# A nanobody against a DUF424 family protein

Begin with a phenylalanine on a short helix, flanked by a glycine and a tyrosine. It belongs to our target, a DUF424 family protein from Methanogenium. Every structure and binding effect we discuss is computed, and none is measured.

Target: MYMKIHRYSGVGHIVAVCDTELLNTTLTDEDLTIHVNEGFYGTTQCTDDEVKDAIMHASNCNLIGKKAIRIAIECGILDKNGYMMIGDVPHAQIYRT

Starting nanobody: QVQLQESGGGLVQAGGSLRLSCAASGRGFELYAFGWFRQAPGKEREFVAAIMPGGTYIYDADSVKGRFAISRDNAKNTVYLQMNSLKPEDTAVYYCAAIFFPINLPDEDVYDYWGQGTQVTVSS

Backbone model:
Amino acid sequence: MYMKIHRYSGVGHIVAVCDTELLNTTLTDEDLTIHVNEGFYGTTQCTDDEVKDAIMHASNCNLIGKKAIRIAIECGILDKNGYMMIGDVPHAQIYRT
Amino acid sequence: QVQLQESGGGLVQAGGSLRLSCAASGRGFELYAFGWFRQAPGKEREFVAAIMPGGTYIYDADSVKGRFAISRDNAKNTVYLQMNSLKPEDTAVYYCAAIFFPINLPDEDVYDYWGQGTQVTVSS
């Protein structure tokens, strides 16, 4: 999985996680078109354990892909119904605290 | 895909209040971050305030801190800018903008969609 940590003054940080095959692809669902931007999700591959540790300590998470969503549900930070679909691809945005 | 329309601008006396609205059409409103920007005559467009998709995290420019408040209503697909204690220096065209991947929200160049703008004029 690709992962990037975005740090903003006054907000804490956003952990962006993307399944490997999704980076730089375009997802379409009706009138919603989303380009899976490498500037946002990054080009650094991380292990499942590195992703788990990052999302458990994050203020905010942005997750796209089946593997990213499964890990977040397994960690208990995302409800099993707390994601949406963009075509066949699950996506979630999680805000903590 | 997202279309934005600002409203609520007008003429107001210094010290007064005004509420701007930004109506968004299209799918996925709850997924976007939104920003308000303004441009005074002869000046560059400047950041005013931004709100994350979750609605809890906001940013505001130092020039409006404590006076302006951004908010959003996901049920109505609308973003608001409450402007209090208005000054003549707040006179500008105010623009609503949206971004799906919220990185560097004060930077106007990161926003994907823009409204047409609404004029706010603060008289002395």

That phenylalanine is the target's F40, and the binder's CDR3 loop rests against it. CDR1 reaches target D29 and M84, while CDR2 lies over target V11 and Y95. Numbering runs sequentially along each chain, without an antibody scheme. Mutations are always in the binder, and each trial is compared with the best design so far, the reference.

## The acidic edge and the CDR3 tip

Trial 1 makes R27E, Y57S and F101Q; predicted binding is greatly diminished. R27 loses its partner charge, since glutamate cannot pair with target D29. The other mutations remove rings from target V11 and from around F40 and Y41. The variant has no reliable pose, so we cannot apportion blame.

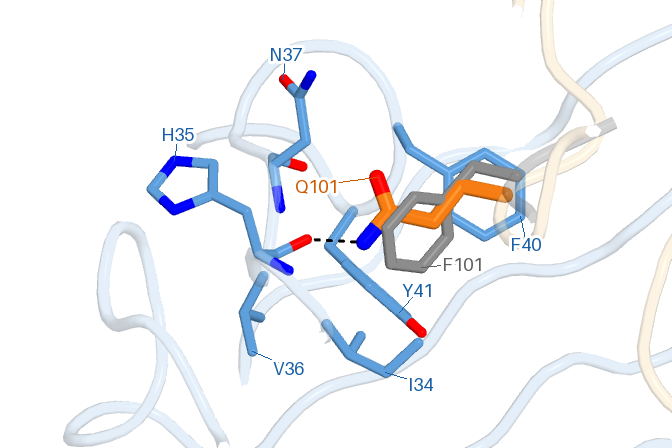
F101Q beside target I34, F40 and Y41, with the old side chain gray, the new one orange and target residues blue. Here and below, any dashes link polar atoms that lie close in one sampled model; some don't hold up in repeat predictions, and the text doesn't count them.

In trial 2, the R27Y, L31Y, P102L variant's predicted grip is far looser. In the reference, binder L31 lies against target M84, and P102 against F40. Replacing proline may relax CDR3, but the D29 salt bridge goes too, and the new pose is uncertain.

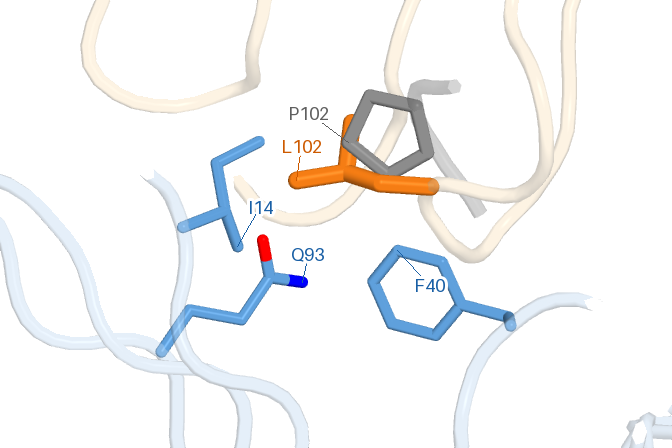
P102L near target I14, F40 and Q93.

With R27Q, T56S and N104F in trial 3, predicted binding weakens sharply. Binder T56 only grazes target T97, and N104 bonds to target Y8 through its backbone. No dependable pose emerges. Every variant so far removes the charge facing D29, though never alone.

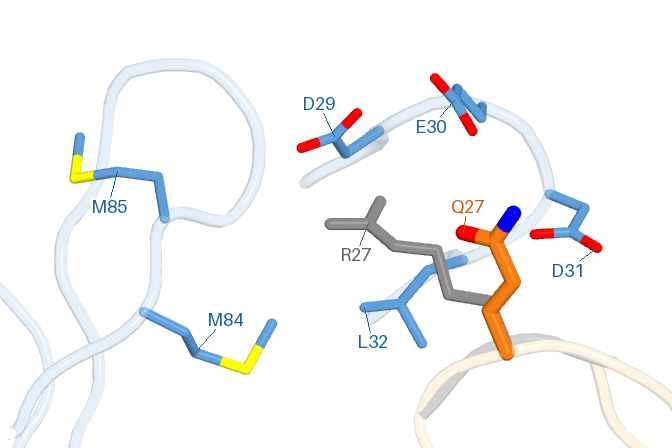
R27Q, laid onto the reference pose, near target D29, E30 and D31.

Trial 4 makes L31S and N104F; predicted binding is diminished even with R27 intact. Serine offers target M84 little hydrophobic surface, and phenylalanine might disturb the backbone beside target Y8. Without a trustworthy pose, both remain guesses.

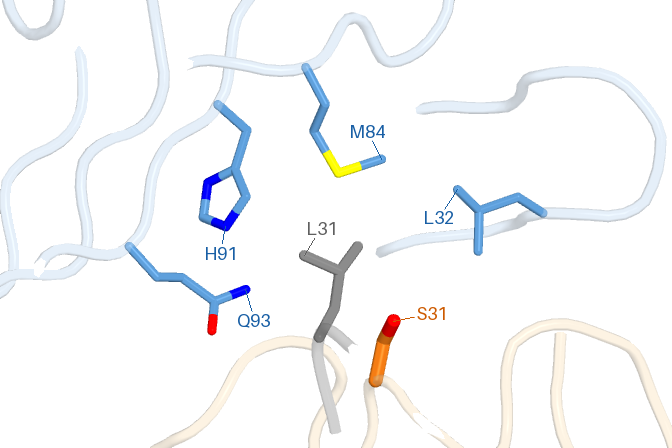
L31S near target M84, H91 and Q93.

## CDR2 and its neighbouring loops

In trial 5, the G54I, Y57D, F100M variant's predicted grip is looser. Binder G54 brushes target Y95, Y57 covers target V11, and F100 meets target I34. Aspartate seems a poor partner for valine, but this pose is also unresolved.

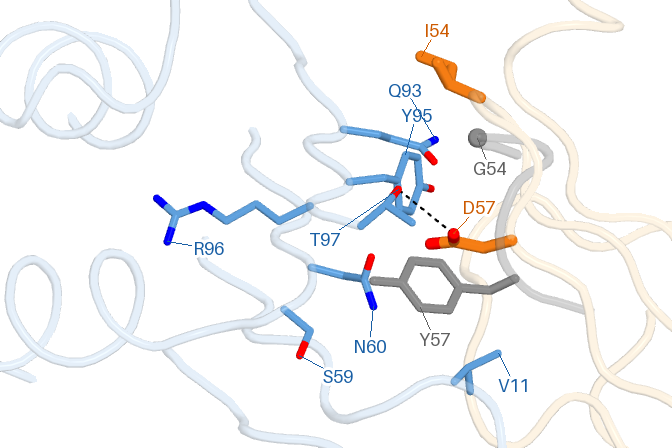
Y57D and G54I near target V11, N60, Y95 and T97.

With G28W and Y57L in trial 6, predicted binding improves. Glycine made no lasting contact, whereas tryptophan lies against target D29, L32 and M84 and hydrogen-bonds to D31, suiting a patch that mixes greasy and acidic groups. Leucine gives up tyrosine's hydrogen bonds to target R96 and T97 but covers V11 and I14. Binder R27 also gains a salt bridge to target E30. Both mutations enter the reference.

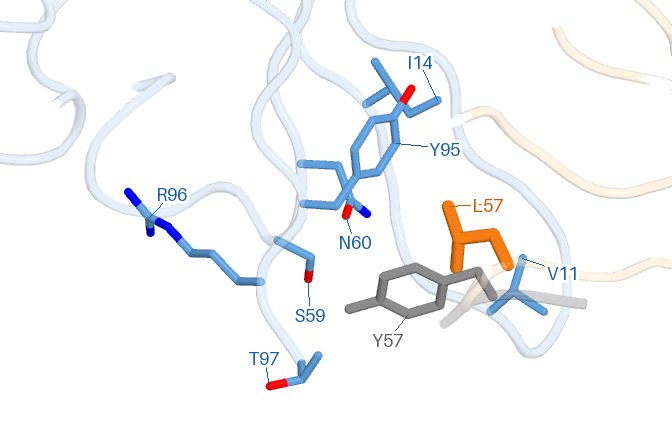
Y57L near target V11, I14, R96 and T97.

Trial 7 makes Y32F, I58L and I103Y; predicted binding is enhanced. Binder position 32 stays against target L32, and position 58 drifts from V11. The broader ring at 103 keeps target G39 and F40 and reaches N37. Elsewhere, binder V2 engages target D31 and F100 reaches I86, so the gain may be shared. We carry all three forward.

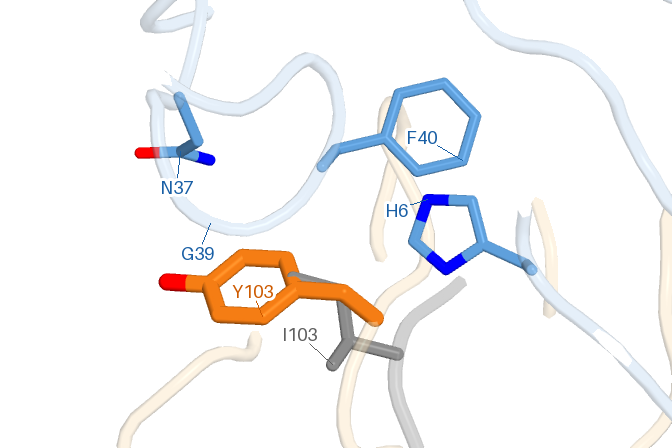
I103Y beside target N37, G39 and F40.

In trial 8, the L57F, Y103M, D112Y variant's predicted grip is looser. F57 adds target N60, and Y112 only skims target T33. Methionine keeps G39 and F40 but loses N37, while binder F101 slips off target I64. A flat ring may suit this helix better than a flexible chain.

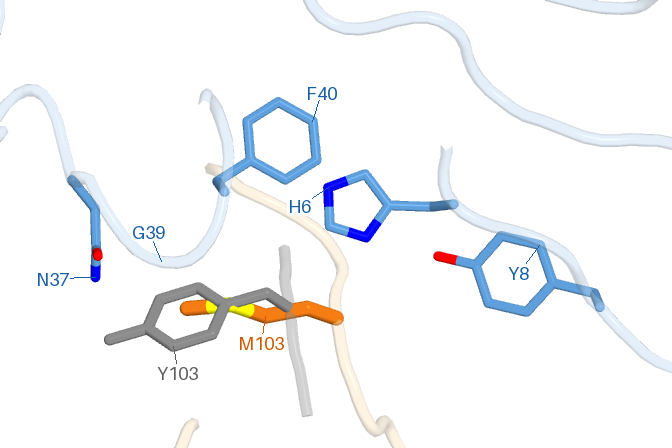
Y103M beside target N37, G39 and F40.

## The aromatic pocket and the hydrophobic strip

With R27H and F101Y in trial 9, predicted binding weakens greatly. Histidine hydrogen-bonds to target E30 but forfeits the salt bridges. Binder F101 sat among target I34, H35, V36, F40, Y41 and I64. Tyrosine bonds to the H35 backbone and leaves I34, V36 and I64, as though its hydroxyl keeps it from settling in.

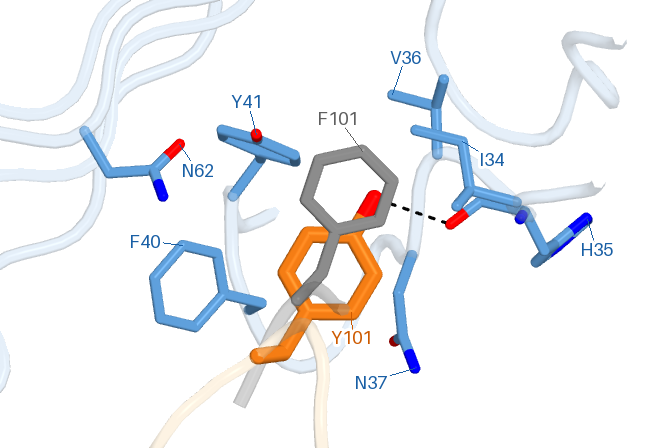
F101Y among target I34, H35, V36, F40 and Y41.

Trial 10 makes W28Y, P53V and Y59D; predicted binding is diminished. The smaller ring at 28 keeps target L32 and M84 but loses D29 and the hydrogen bond to D31. Valine lets go of target Q93, and aspartate leaves target Y8. Each loss could contribute.

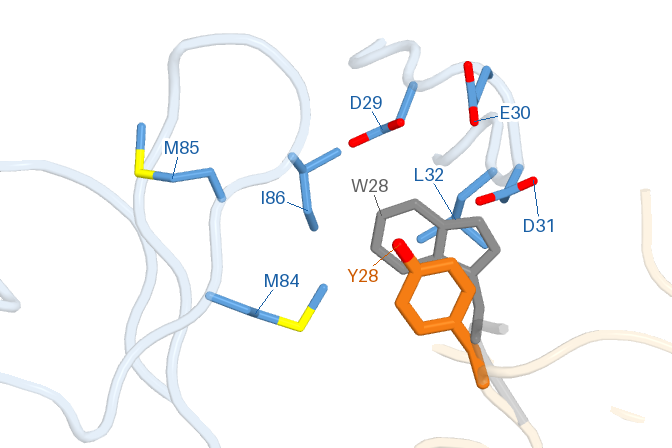
W28Y near target D29, D31, L32 and M84.

In trial 11, the F32H, L57A, F100V variant's predicted grip is much looser. Binder F100 spanned target L32, I34, I86 and H91; valine reaches only I34. Histidine hardly meets L32, and alanine falls short of V11. Lost hydrophobic coverage is the likely common cost.

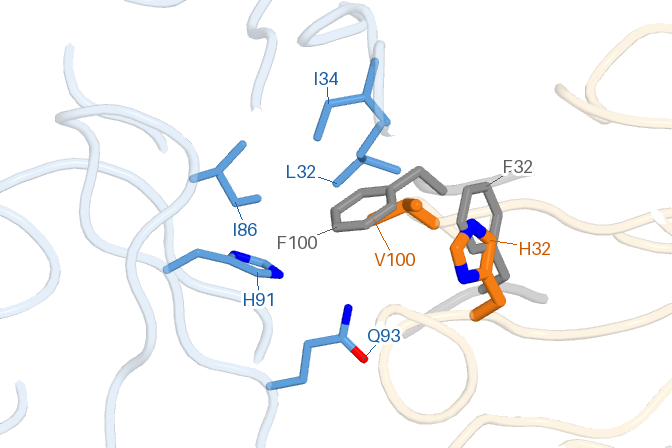
F100V and F32H near target L32, I34, I86 and H91.

With L31F, L57Y and F101Y in trial 12, predicted binding drops steeply. Position 31 keeps target M84 and Q93, and position 57 keeps V11. Y101 again misses target V36 and I64, making it the leading suspect, although contacts also disappear at the binder's N-terminus and P53.

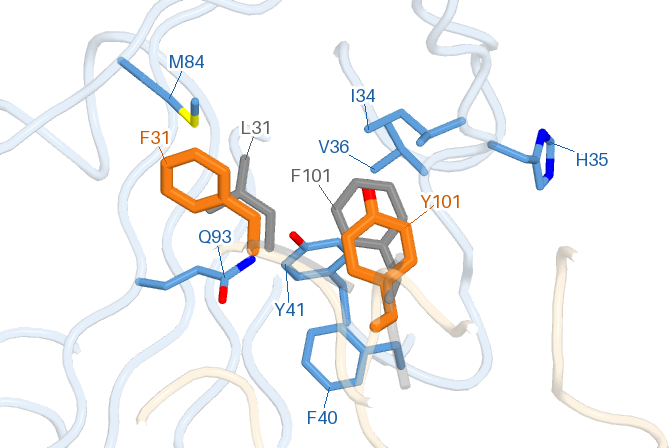
F101Y and L31F near target F40, Y41, M84 and Q93.

Trial 13 makes W28G and F101Y; predicted binding is greatly diminished. Glycine surrenders all of tryptophan's contacts, including target L32 and M84. Tyrosine once more trades hydrophobic packing for a bond to the target's H35 backbone, which apparently does not compensate.

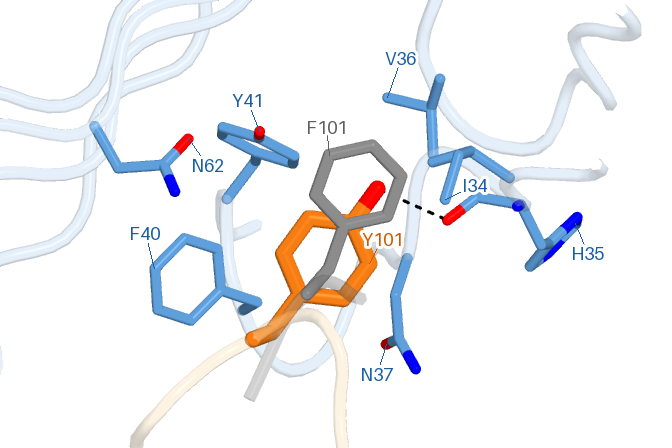
F101Y near target H35, N37, F40 and Y41.

In trial 14, the F101I, Y103D variant's predicted grip is far looser. Isoleucine retains only target F40 and Y41, suggesting that the pocket needs shape as well as hydrophobicity. Aspartate abandons the helix and just grazes target Y8.

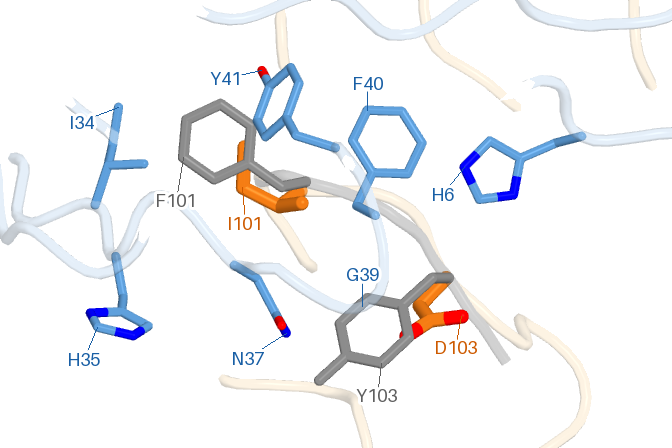
F101I and Y103D near target I34, G39, F40 and Y41.

## Along Q93 and T33

With L31Y, P53A and G54N in trial 15, predicted binding improves. Tyrosine preserves leucine's packing on target M84 and Q93 and its backbone bond to Q93. Alanine draws back from Q93 and Y95, while asparagine now rests on Y95. These modest shifts do not clearly explain the gain. All three join the reference, including L31Y, which appeared with different partners in trial 2.

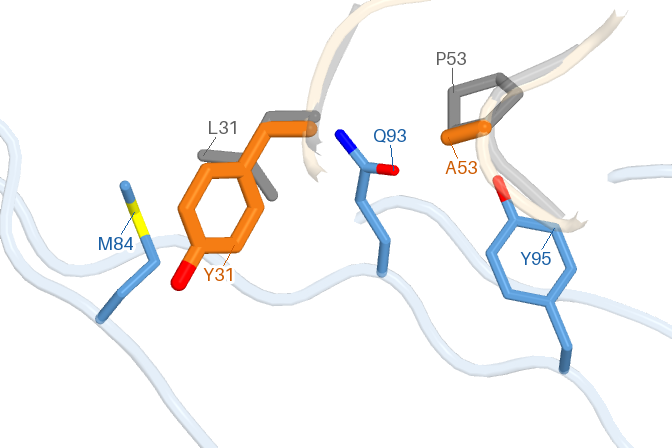
L31Y and P53A near target M84, Q93 and Y95.

Trial 16 makes G26I, Y31K and Y113F; predicted binding is diminished. Lysine keeps target M84 and Q93, but I26 loses glycine's light touch on D31. F113 meets target L32, yet lacks the hydroxyl that bonded to the T33 backbone. Binder Q1 and V2 also lose their hold on T33 and D31, so this edge may be loosening.

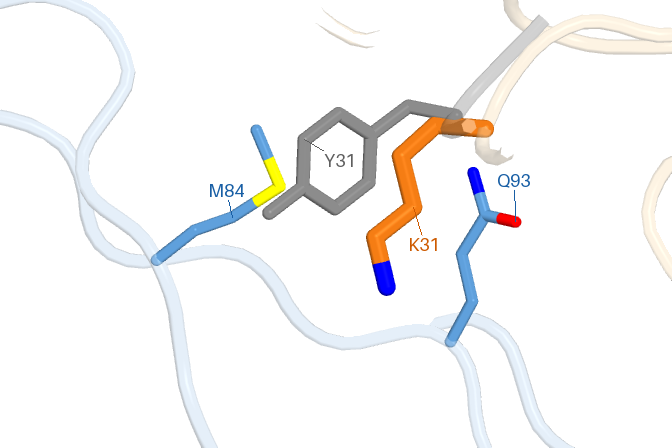
Y31K beside target M84 and Q93.

In trial 17, the D112A, Y113F variant's predicted grip is far looser. Binder D112 only brushed target I34, and alanine makes no stable contact. The hydrogen bonds from Y113 and Q1 to target T33 vanish again. The larger penalty might reflect a role for D112 in shaping CDR3, which these contacts cannot establish.

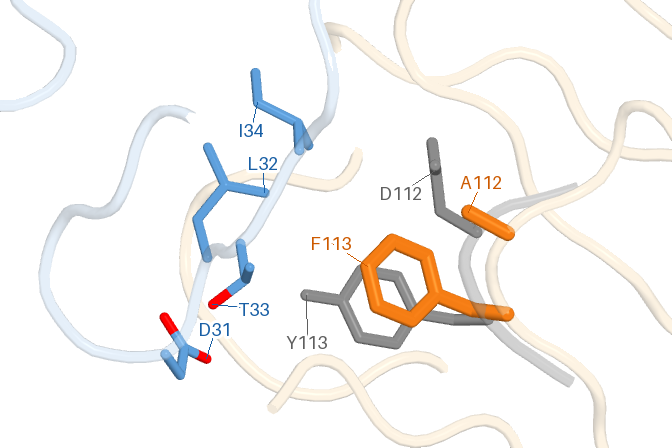
Y113F and D112A near target D31, L32, T33 and I34.

## The whole interface

The best design comes from trial 15 and carries G28W, L31Y, Y32F, P53A, G54N, Y57L, I58L and I103Y. It is predicted to bind far better than the start, with a confidently modelled interface.

Final nanobody: QVQLQESGGGLVQAGGSLRLSCAASGRWFEYFAFGWFRQAPGKEREFVAAIMANGTLLYDADSVKGRFAISRDNAKNTVYLQMNSLKPEDTAVYYCAAIFFPYNLPDEDVYDYWGQGTQVTVSS

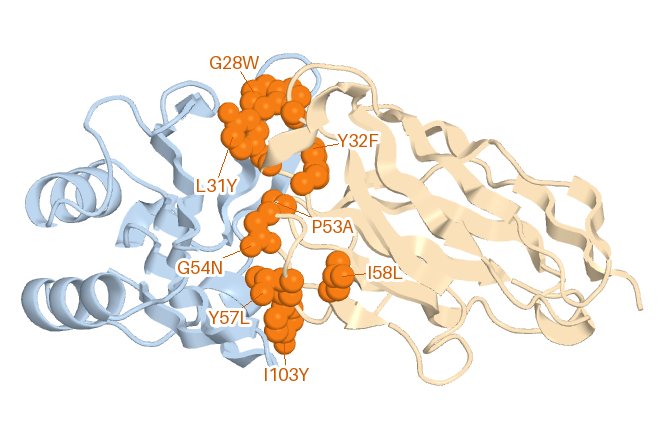
The final complex, with the target pale blue, the binder pale orange and side chains changed from the start as orange spheres.

So what does this target want? Mutations always came in groups, so each preference is an inference. The predictions favor phenylalanine at binder 101, in the pocket lined by target V36, F40, Y41 and I64, with P102 and a tyrosine at 103 against the helix. They favor binder W28, F32 and F100 over the hydrophobic strip of target L32, I34, M84 and I86, and a bulky residue at 31 along M84 and Q93.

Around the rim, they favor arginine at binder 27 facing target D29 and E30, and tyrosine at 113 bonding to the T33 backbone, with D112 retained. They argue against removing that positive charge, shrinking the aromatic side chains on the strip, or replacing F101, even with tyrosine.